# Substitutions in a minibinder against a Bacillota SGNH hydrolase-type esterase domain

The target, an SGNH hydrolase-type esterase domain-containing protein from Bacillota: MRILCIGDSNTWGFDPCNGLRQENRWTKLLGQMRPKDEIIEEGMCGRTFAFEDPTCVGRCGLDSLPMLLMSHDPIDLVIVMLGTNDLKSLFHARAKAIARGARAFIREIRNPYMYRYSVPKILIIAPILLGEKIAEQEGICGDFDKESLIQSCHLGEEIEMICKEYDTAFLDAAQFANASSLDQVHMDEENHKKLSKAINDKIEKMKD

The starting binder, a 77-residue minibinder: MMTDEEFLEAVEEEFEEIVEEGIENDLSEEEVFDALMEVLSKAREENPELYEKVKNALRRKMVEALSRYITRMDSRR

This is the structural model for those sequences.
Amino acid sequence: MRILCIGDSNTWGFDPCNGLRQENRWTKLLGQMRPKDEIIEEGMCGRTFAFEDPTCVGRCGLDSLPMLLMSHDPIDLVIVMLGTNDLKSLFHARAKAIARGARAFIREIRNPYMYRYSVPKILIIAPILLGEKIAEQEGICGDFDKESLIQSCHLGEEIEMICKEYDTAFLDAAQFANASSLDQVHMDEENHKKLSKAINDKIEKMKD
Amino acid sequence: MMTDEEFLEAVEEEFEEIVEEGIENDLSEEEVFDALMEVLSKAREENPELYEKVKNALRRKMVEALSRYITRMDSRR
Repeated sequence: MRILCIGDSNTWGFDPCNGLRQENRWTKLLGQMRPKDEIIEEGMCGRTFAFEDPTCVGRCGLDSLPMLLMSHDPIDLVIVMLGTNDLKSLFHARAKAIARGARAFIREIRNPYMYRYSVPKILIIAPILLGEKIAEQEGICGDFDKESLIQSCHLGEEIEMICKEYDTAFLDAAQFANASSLDQVHMDEENHKKLSKAINDKIEKMKD
Repeated sequence: MMTDEEFLEAVEEEFEEIVEEGIENDLSEEEVFDALMEVLSKAREENPELYEKVKNALRRKMVEALSRYITRMDSRR
């Protein structure tokens, strides 16, 4: 299978220890577990579902989505893990509004106009929770506030409801992985590994 | 001291009490969230090894409790 993985810094593999790219990120580990599949990595730091970020051009996932789909056609499975950056205080968004971005993604991925080959299957992954101390740290905490943390707790349920409505495969990453205590946002190597195993198991269940 | 299961059940019972109090006293979501987080903080202080072993389950139970609070408050409108 050709598997397109669209995500943010937790897909790109941002290392909370040093800000560089982790070699053992979940997409790489997934490829190691699936040697017959091609894993196409499209993680980008700061990517949202559908919000335009005026502080950095190119972060709106929905705007780049047609290019990602058309550039990588043929695709058998699209995996999307987004929503963390949509929680930033800049956007003042509630979880329900963020989850509508997942609806927009599902509808665009299912648009046959994007492909010369078959329309891919979809797996939507609700992101991990923000760390409990996200509003207390000055660095990355400056991008997130207490409301971001509260809405993080609702985001998985809201995305799941969208996936049920659109008959779309869903995985809640928060059941398997946590943010590092170092920055309260990004997974360490151990949590990338836990998540990769959960995603691999989910892909196998989707074949049944 | 406690088994994993007993620890989870004790924390979950405290979450339920907070949700019921929050509904009964018309507390804000922020006030309920703060109370839930205080339970987790105390659980971590009292039994750090057991907390680390089951923290994913504890966070999931907290998320479920907050969801129940919101659902019940919305149904009153």

The site combined a helical face of the target (Lys146, Ile150, Cys153, His154), the loop from Leu129 to Lys133, and a patch around Asp172, Ala174 and Asn178. The binder met it with its second and third helices. From the second, Phe33 lay against target Lys146 and Ile150, Glu30 and Asp34 formed salt bridges with Lys146, and Arg44 paired with Glu132. From the third, Asn56 hydrogen-bonded to target Asn178, while Arg59, Val63 and Leu66 rested on Leu129, Cys153 and Ile150, respectively.

All structures and outcomes here were computed rather than measured, so real binding may differ.

## Step 1: Met37 to Glu

Met37, in the binder's second helix, only grazed target Glu132. With Glu in its place, predicted binding showed a loss relative to the starting design, which was retained. The variant could not be placed reliably on the target, possibly because the new carboxylate repelled Glu132.

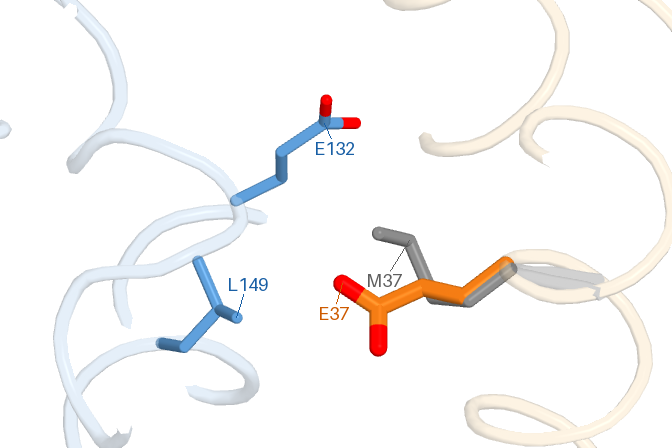
Met37 to Glu, laid onto the earlier pose near Glu132 and Leu149, with the old side chain gray, the new one orange and target residues blue. The close-ups each come from a single predicted structure, whose polar contacts are dashed; a bond that most other predictions lack is treated as absent in the text.

## Step 2: Asp34 to Asn

Binder Asp34 formed a salt bridge with target Lys146. The Asn34 form was predicted to grip the target more tightly and became the best design so far. Asn34 made no lasting contact, and binder Glu30 also lost its bridge to Lys146. These contacts do not explain the gain, but they suggest that both bridges were dispensable.

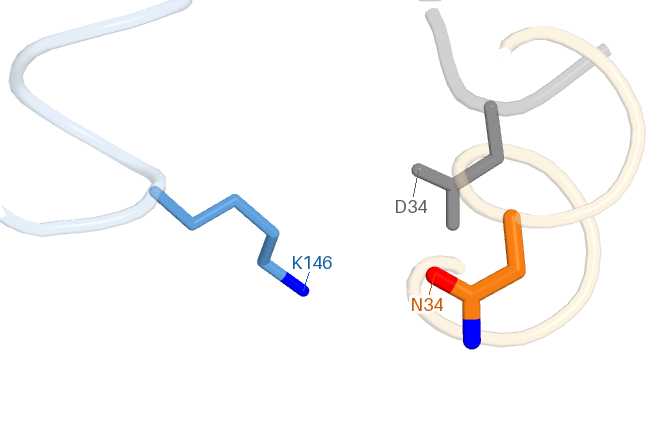
Asp34 to Asn, shown with target Lys146.

## Step 3: Phe33 to Val

The ring of binder Phe33 lay against target Lys146 and Ile150. Under the Val33 variant, the modelled interaction was strongly disfavoured, and Phe stayed. No dependable complex emerged. Valine is much shorter and probably could not cover the same hydrophobic surface, which included the aliphatic stem of the lysine.

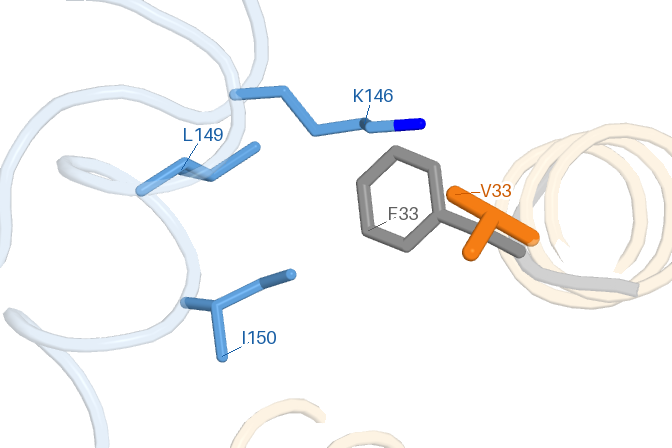
Phe33 to Val, laid onto the earlier pose beside target Lys146, Leu149 and Ile150.

## Step 4: Glu52 to Ala and Arg60 to Gln

In the binder's third helix, Glu52 had no consistent partner, while Arg60 leaned on target Cys153 and formed a salt bridge with Asp172. Once both substitutions were introduced, the predicted interaction weakened sharply, and neither was kept. The binder's placement became uncertain. Losing the Asp172 bridge is the natural suspect, though Ala52 may have contributed.

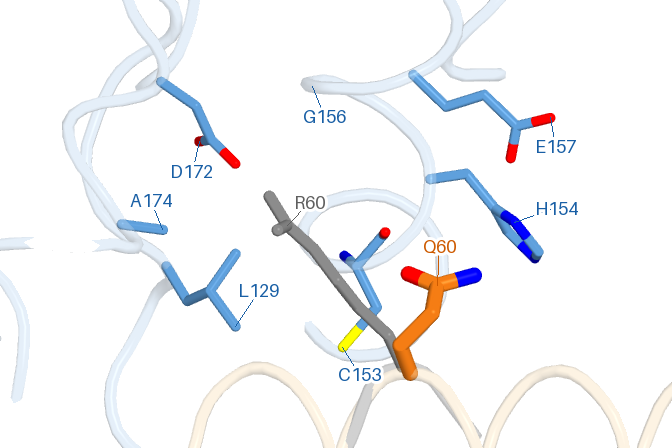
Arg60 to Gln, laid onto the earlier pose among target residues including Leu129, Cys153 and Asp172.

## Step 5: Ser67 to Asn

Ser67, further along the binder's third helix, brushed target His154. Asn here likely made a much looser binder than the best design so far, and it was dropped. No clear binding arrangement was found. So light a contact explains little, although there may have been no room for a larger side chain.

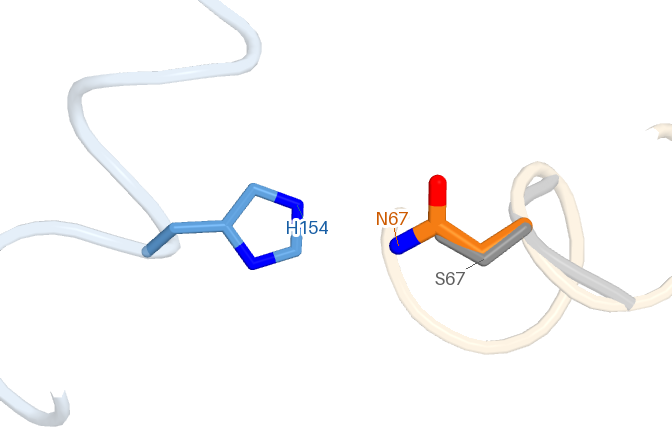
Ser67 to Asn, laid onto the earlier pose next to target His154.

## Step 6: Phe33 to Pro

Binder Phe33, against target Lys146 and Ile150, was next replaced with proline. The result was a large loss in predicted binding, so Phe remained. The variant had no trustworthy pose. Besides removing the aromatic ring, proline lacks a backbone NH and may have distorted the second helix.

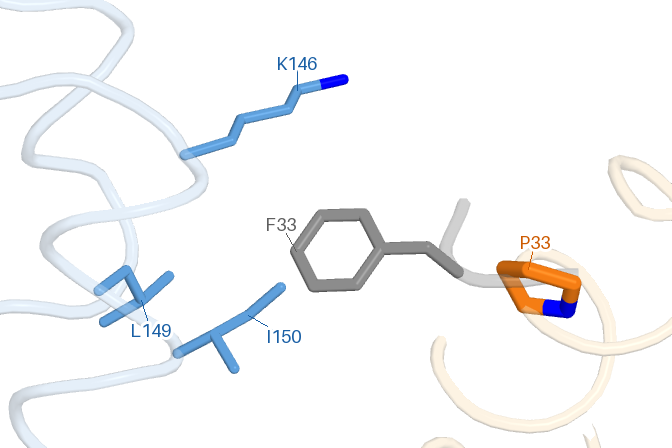
Phe33 to Pro, with target Lys146, Leu149 and Ile150.

## Step 7: Phe33 to Ser

Serine put a small polar group where the binder's ring had met target Lys146 and Ile150. This form was expected to hold the target far less tightly and was set aside. It, too, had no well-defined position. Val, Pro and Ser differ chemically but are all smaller than Phe, pointing to lost hydrophobic bulk as a shared cause.

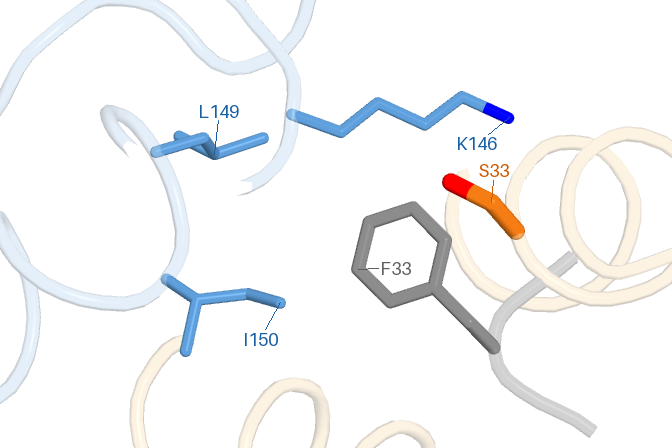
Phe33 to Ser, with target Lys146, Leu149 and Ile150.

## Step 8: Arg60 to Glu and Leu66 to Met

Binder Arg60 contacted target Cys153 and paired with Asp172, whereas Leu66 by now only skimmed Ile150. With both replaced, the computed interaction was heavily disfavoured, and the pair was discarded. No reliable complex formed in the model. Glu60 would face Asp172 with a like charge, which fits the suspicion from step 4, but neither step changed Arg60 alone.

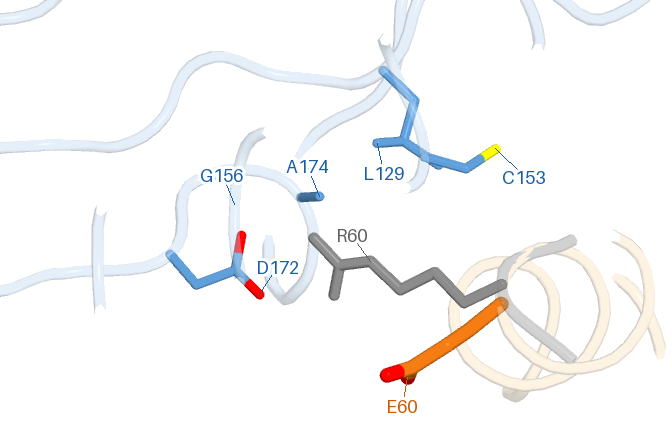
Arg60 to Glu, laid onto the earlier pose near target Leu129, Cys153 and Asp172.

## Step 9: Val63 to Leu

Binder Val63 nestled against Ile150, Cys153 and His154 on the target helix. Once Leu was introduced, the modelled interaction weakened greatly, so Val was retained. The variant's pose was unresolved. Leucine is longer and branches farther from the backbone, which may have spoiled a close fit.

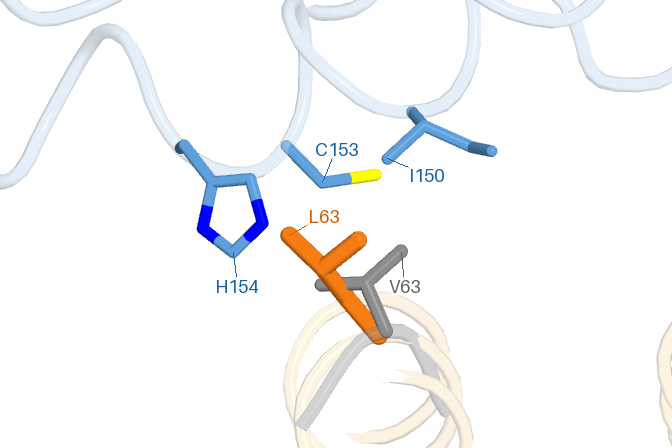
Val63 to Leu, laid onto the earlier pose against target Ile150, Cys153 and His154.

## Step 10: Ser67 to Tyr

Tyrosine brought a large ring to the spot where binder Ser67 lightly met target His154. It was predicted to make a far looser binder and was not kept. Again the binder could not be positioned with confidence. Both Asn and Tyr are larger than Ser, so crowding is a plausible, though unproven, explanation.

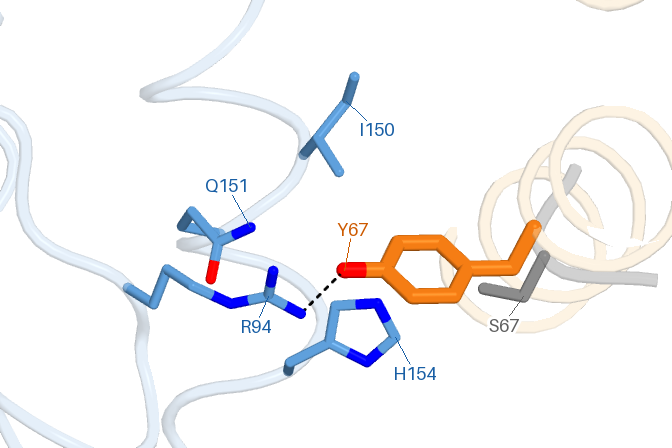
Ser67 to Tyr, with target Arg94, Ile150, Gln151 and His154.

## Step 11: Arg44 to Glu and Lys55 to Gln

Binder Arg44 paired with target Glu132 but sat near the like charge of Lys133, and binder Lys55 rested on Asn178. Together the substitutions gave a gain in predicted binding, and both entered the best design so far.

Glu44 reversed the arrangement, bridging to Lys133 while lying near Glu132, and Gln55 stayed against Asn178. Elsewhere, binder Glu29 paired with Lys146, Leu40 met Glu132, and Glu52 gained a backbone hydrogen bond with Asn178. Binder Phe33 left Ile150, and Arg59 lost its contact with Cys153 and its hydrogen bond to the Leu130 backbone. The gain may reflect this wider resettling and cannot be credited to either substitution alone.

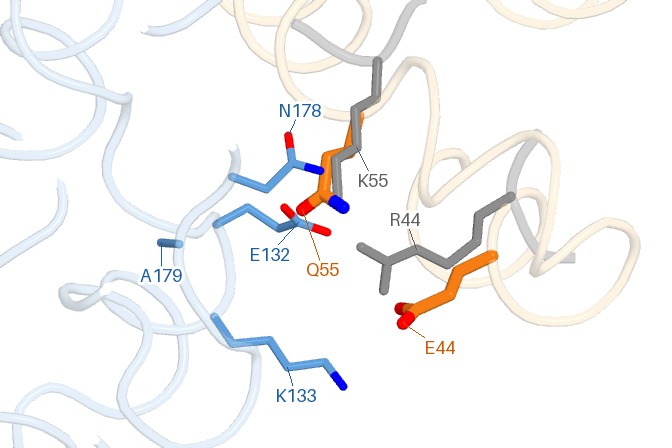
Arg44 to Glu and Lys55 to Gln, with target Glu132, Lys133, Asn178 and Ala179.

## Step 12: Gln55 to Arg

The binder's new Gln55 lay against target Asn178. The Arg55 form was predicted to grip much less tightly, so Gln stayed. Arg55 made only glancing contact with Glu132, Asn178 and Ala179, and the binder shifted. Its Glu29 traded Lys146 for Ile150 and His154, and Phe33 regained Ile150, but the contacts of Leu40 with Glu132 and Glu52 with Asn178 disappeared. The bulky guanidinium group may have fitted poorly beside Asn178.

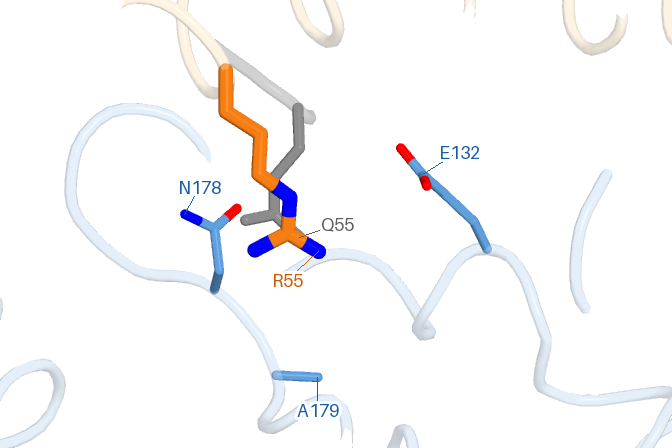
Gln55 to Arg, with target Glu132, Asn178 and Ala179.

## Step 13: Asn56 to Val

Binder Asn56 sat against target Leu129 and Ala174, hydrogen-bonding to Asn178 and to the backbone of Ala174 and Ala177. Under the Val56 variant, the predicted interaction was strongly disfavoured, and Asn was retained. No convincing pose remained. Valine's side chain cannot form hydrogen bonds, so it probably left those polar groups unsatisfied.

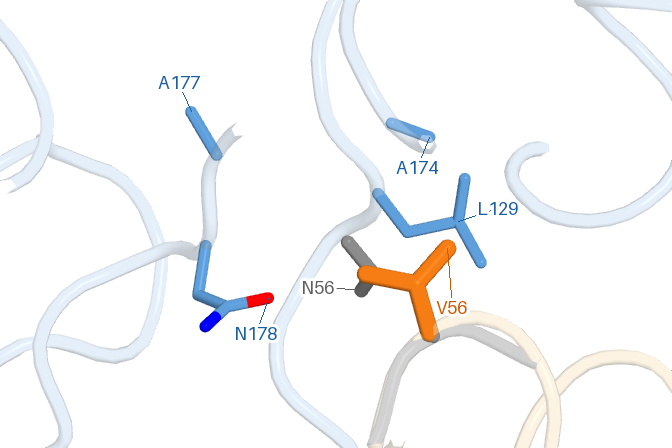
Asn56 to Val, laid onto the earlier pose among target Leu129, Ala174, Ala177 and Asn178.

## Step 14: Phe33 to Val and Gln55 to Arg

Binder Phe33 now touched target Ala135, Lys146 and Leu149, while Gln55 touched Asn178. Once both were replaced, the computed interaction weakened severely, and neither change was kept. The complex was poorly defined. Each substitution had already scored a large predicted loss alone, and nothing suggested that one compensated for the other.

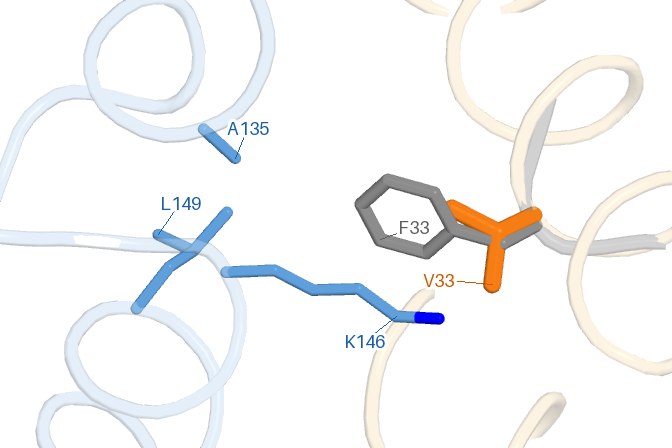
Phe33 to Val, laid onto the earlier pose beside target Ala135, Lys146 and Leu149.

## Step 15: Arg59 to Leu

Binder Arg59 ran along target Leu129, Gly131 and Glu132, forming a salt bridge with the last. Leu here likely made a tighter binder, and the variant became the best design so far.

Leu59 kept contact with Leu129 and Glu132. Binder Tyr51 now lay against Glu132 and Gln55 hydrogen-bonded to it, while the contacts of Glu29 with Lys146 and Leu40 with Glu132 were lost. Leucine probably suited the hydrophobic Leu129 and left Glu132 accessible to other partners, outweighing the lost bridge.

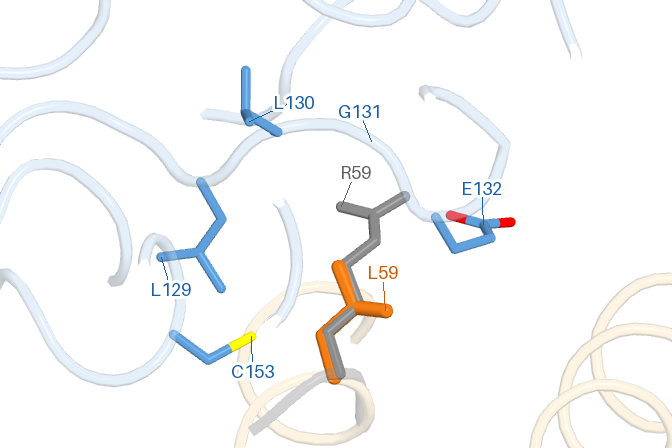
Arg59 to Leu, with target Leu129, Leu130, Gly131, Glu132 and Cys153.

## Step 16: Val63 to Leu

Binder Val63, still against target Ile150, Cys153 and His154, was changed to Leu in this newer background. The result was a large loss in predicted binding, and Val stayed. This time a pose was obtained, in which Leu63 touched Ile150 and Cys153 but not His154. That supports the inference that valine's compact shape mattered, beyond its hydrophobicity.

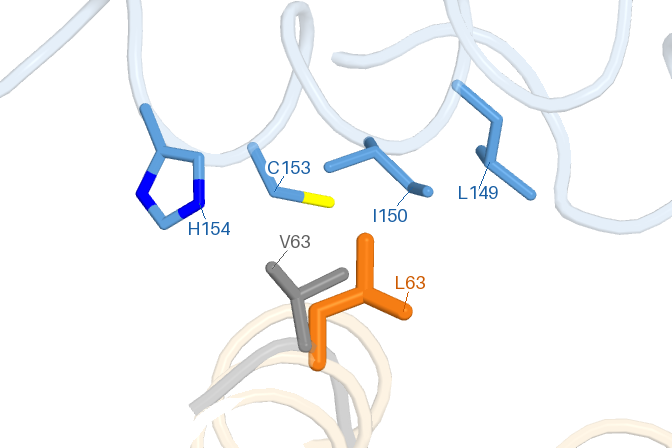
Val63 to Leu, with target Leu149, Ile150, Cys153 and His154.

## Step 17: Phe33 to Leu and Val63 to Pro

Binder Phe33 rested on target Lys146, and Val63 on Ile150, Cys153 and His154. The doubly substituted form was expected to hold the target far more weakly and was dropped. It had no reliable placement. Proline may have disrupted the third helix, and leucine may have been too small to replace the ring, but their effects cannot be separated.

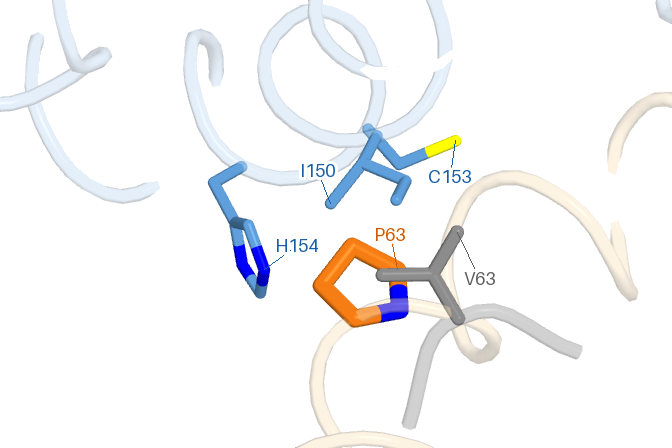
Val63 to Pro, laid onto the earlier pose against target Ile150, Cys153 and His154.

## Step 18: Asn25 to Glu

Asn25, in the binder's first helix, had no regular contact with the target. Under the Glu25 variant, the predicted interaction was essentially unaffected, and Asn was retained. Glu25 found no partner either, as might be expected away from the interface.

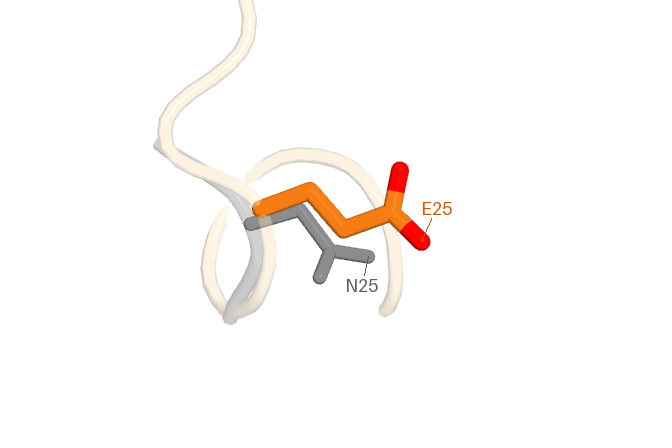
Asn25 to Glu, with no target residue close enough to be drawn.

## The final design

The best design overall came from step 15 and carried Asp34 to Asn, Arg44 to Glu, Lys55 to Gln and Arg59 to Leu. It was predicted to bind far better than the start, with a confidently modelled interface.

Its sequence: MMTDEEFLEAVEEEFEEIVEEGIENDLSEEEVFNALMEVLSKAEEENPELYEKVQNALLRKMVEALSRYITRMDSRR

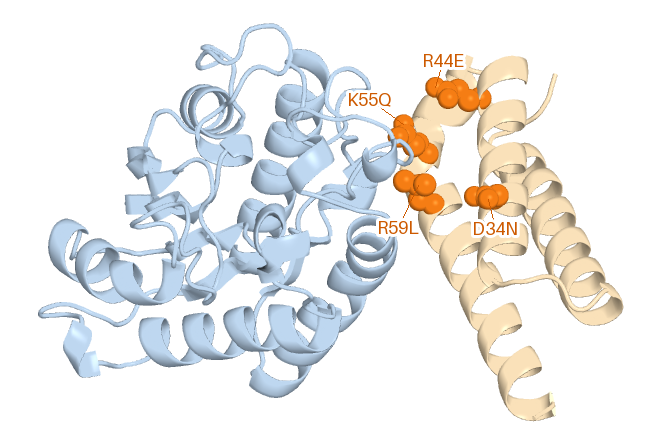
The final complex, with the target pale blue, the binder pale orange and the side chains that differ from the start as orange spheres.

## What this target wants from a binder

On the target's helical face, the predictions favoured a large hydrophobic ring at binder position 33, against Lys146, and a compact valine at 63, against Ile150, Cys153 and His154. Position 67 did best as a small serine. Neutral Asn was preferred to Asp at 34, although binder Glu30 paired with Lys146 again in the final model.

At the polar patch, they favoured Asn56 for its hydrogen bonds to target Ala174, Ala177 and Asn178. Binder Arg60, paired with Asp172, also appeared important, though it was only ever changed alongside another residue. Along the loop, they favoured hydrophobic Leu59 against target Leu129, with binder Tyr51 and Gln55 hydrogen-bonding to Glu132. Binder Glu44, paired with Lys133, was favoured in combination with Gln55.

The predictions argued against shrinking Phe33, enlarging Val63 or Ser67, removing the amide of Asn56, and placing Glu at 37, Arg at 55 or proline in the contacting helices. Salt bridges were not valuable in themselves, since predicted binding improved when those of Asp34 and Arg59 were removed.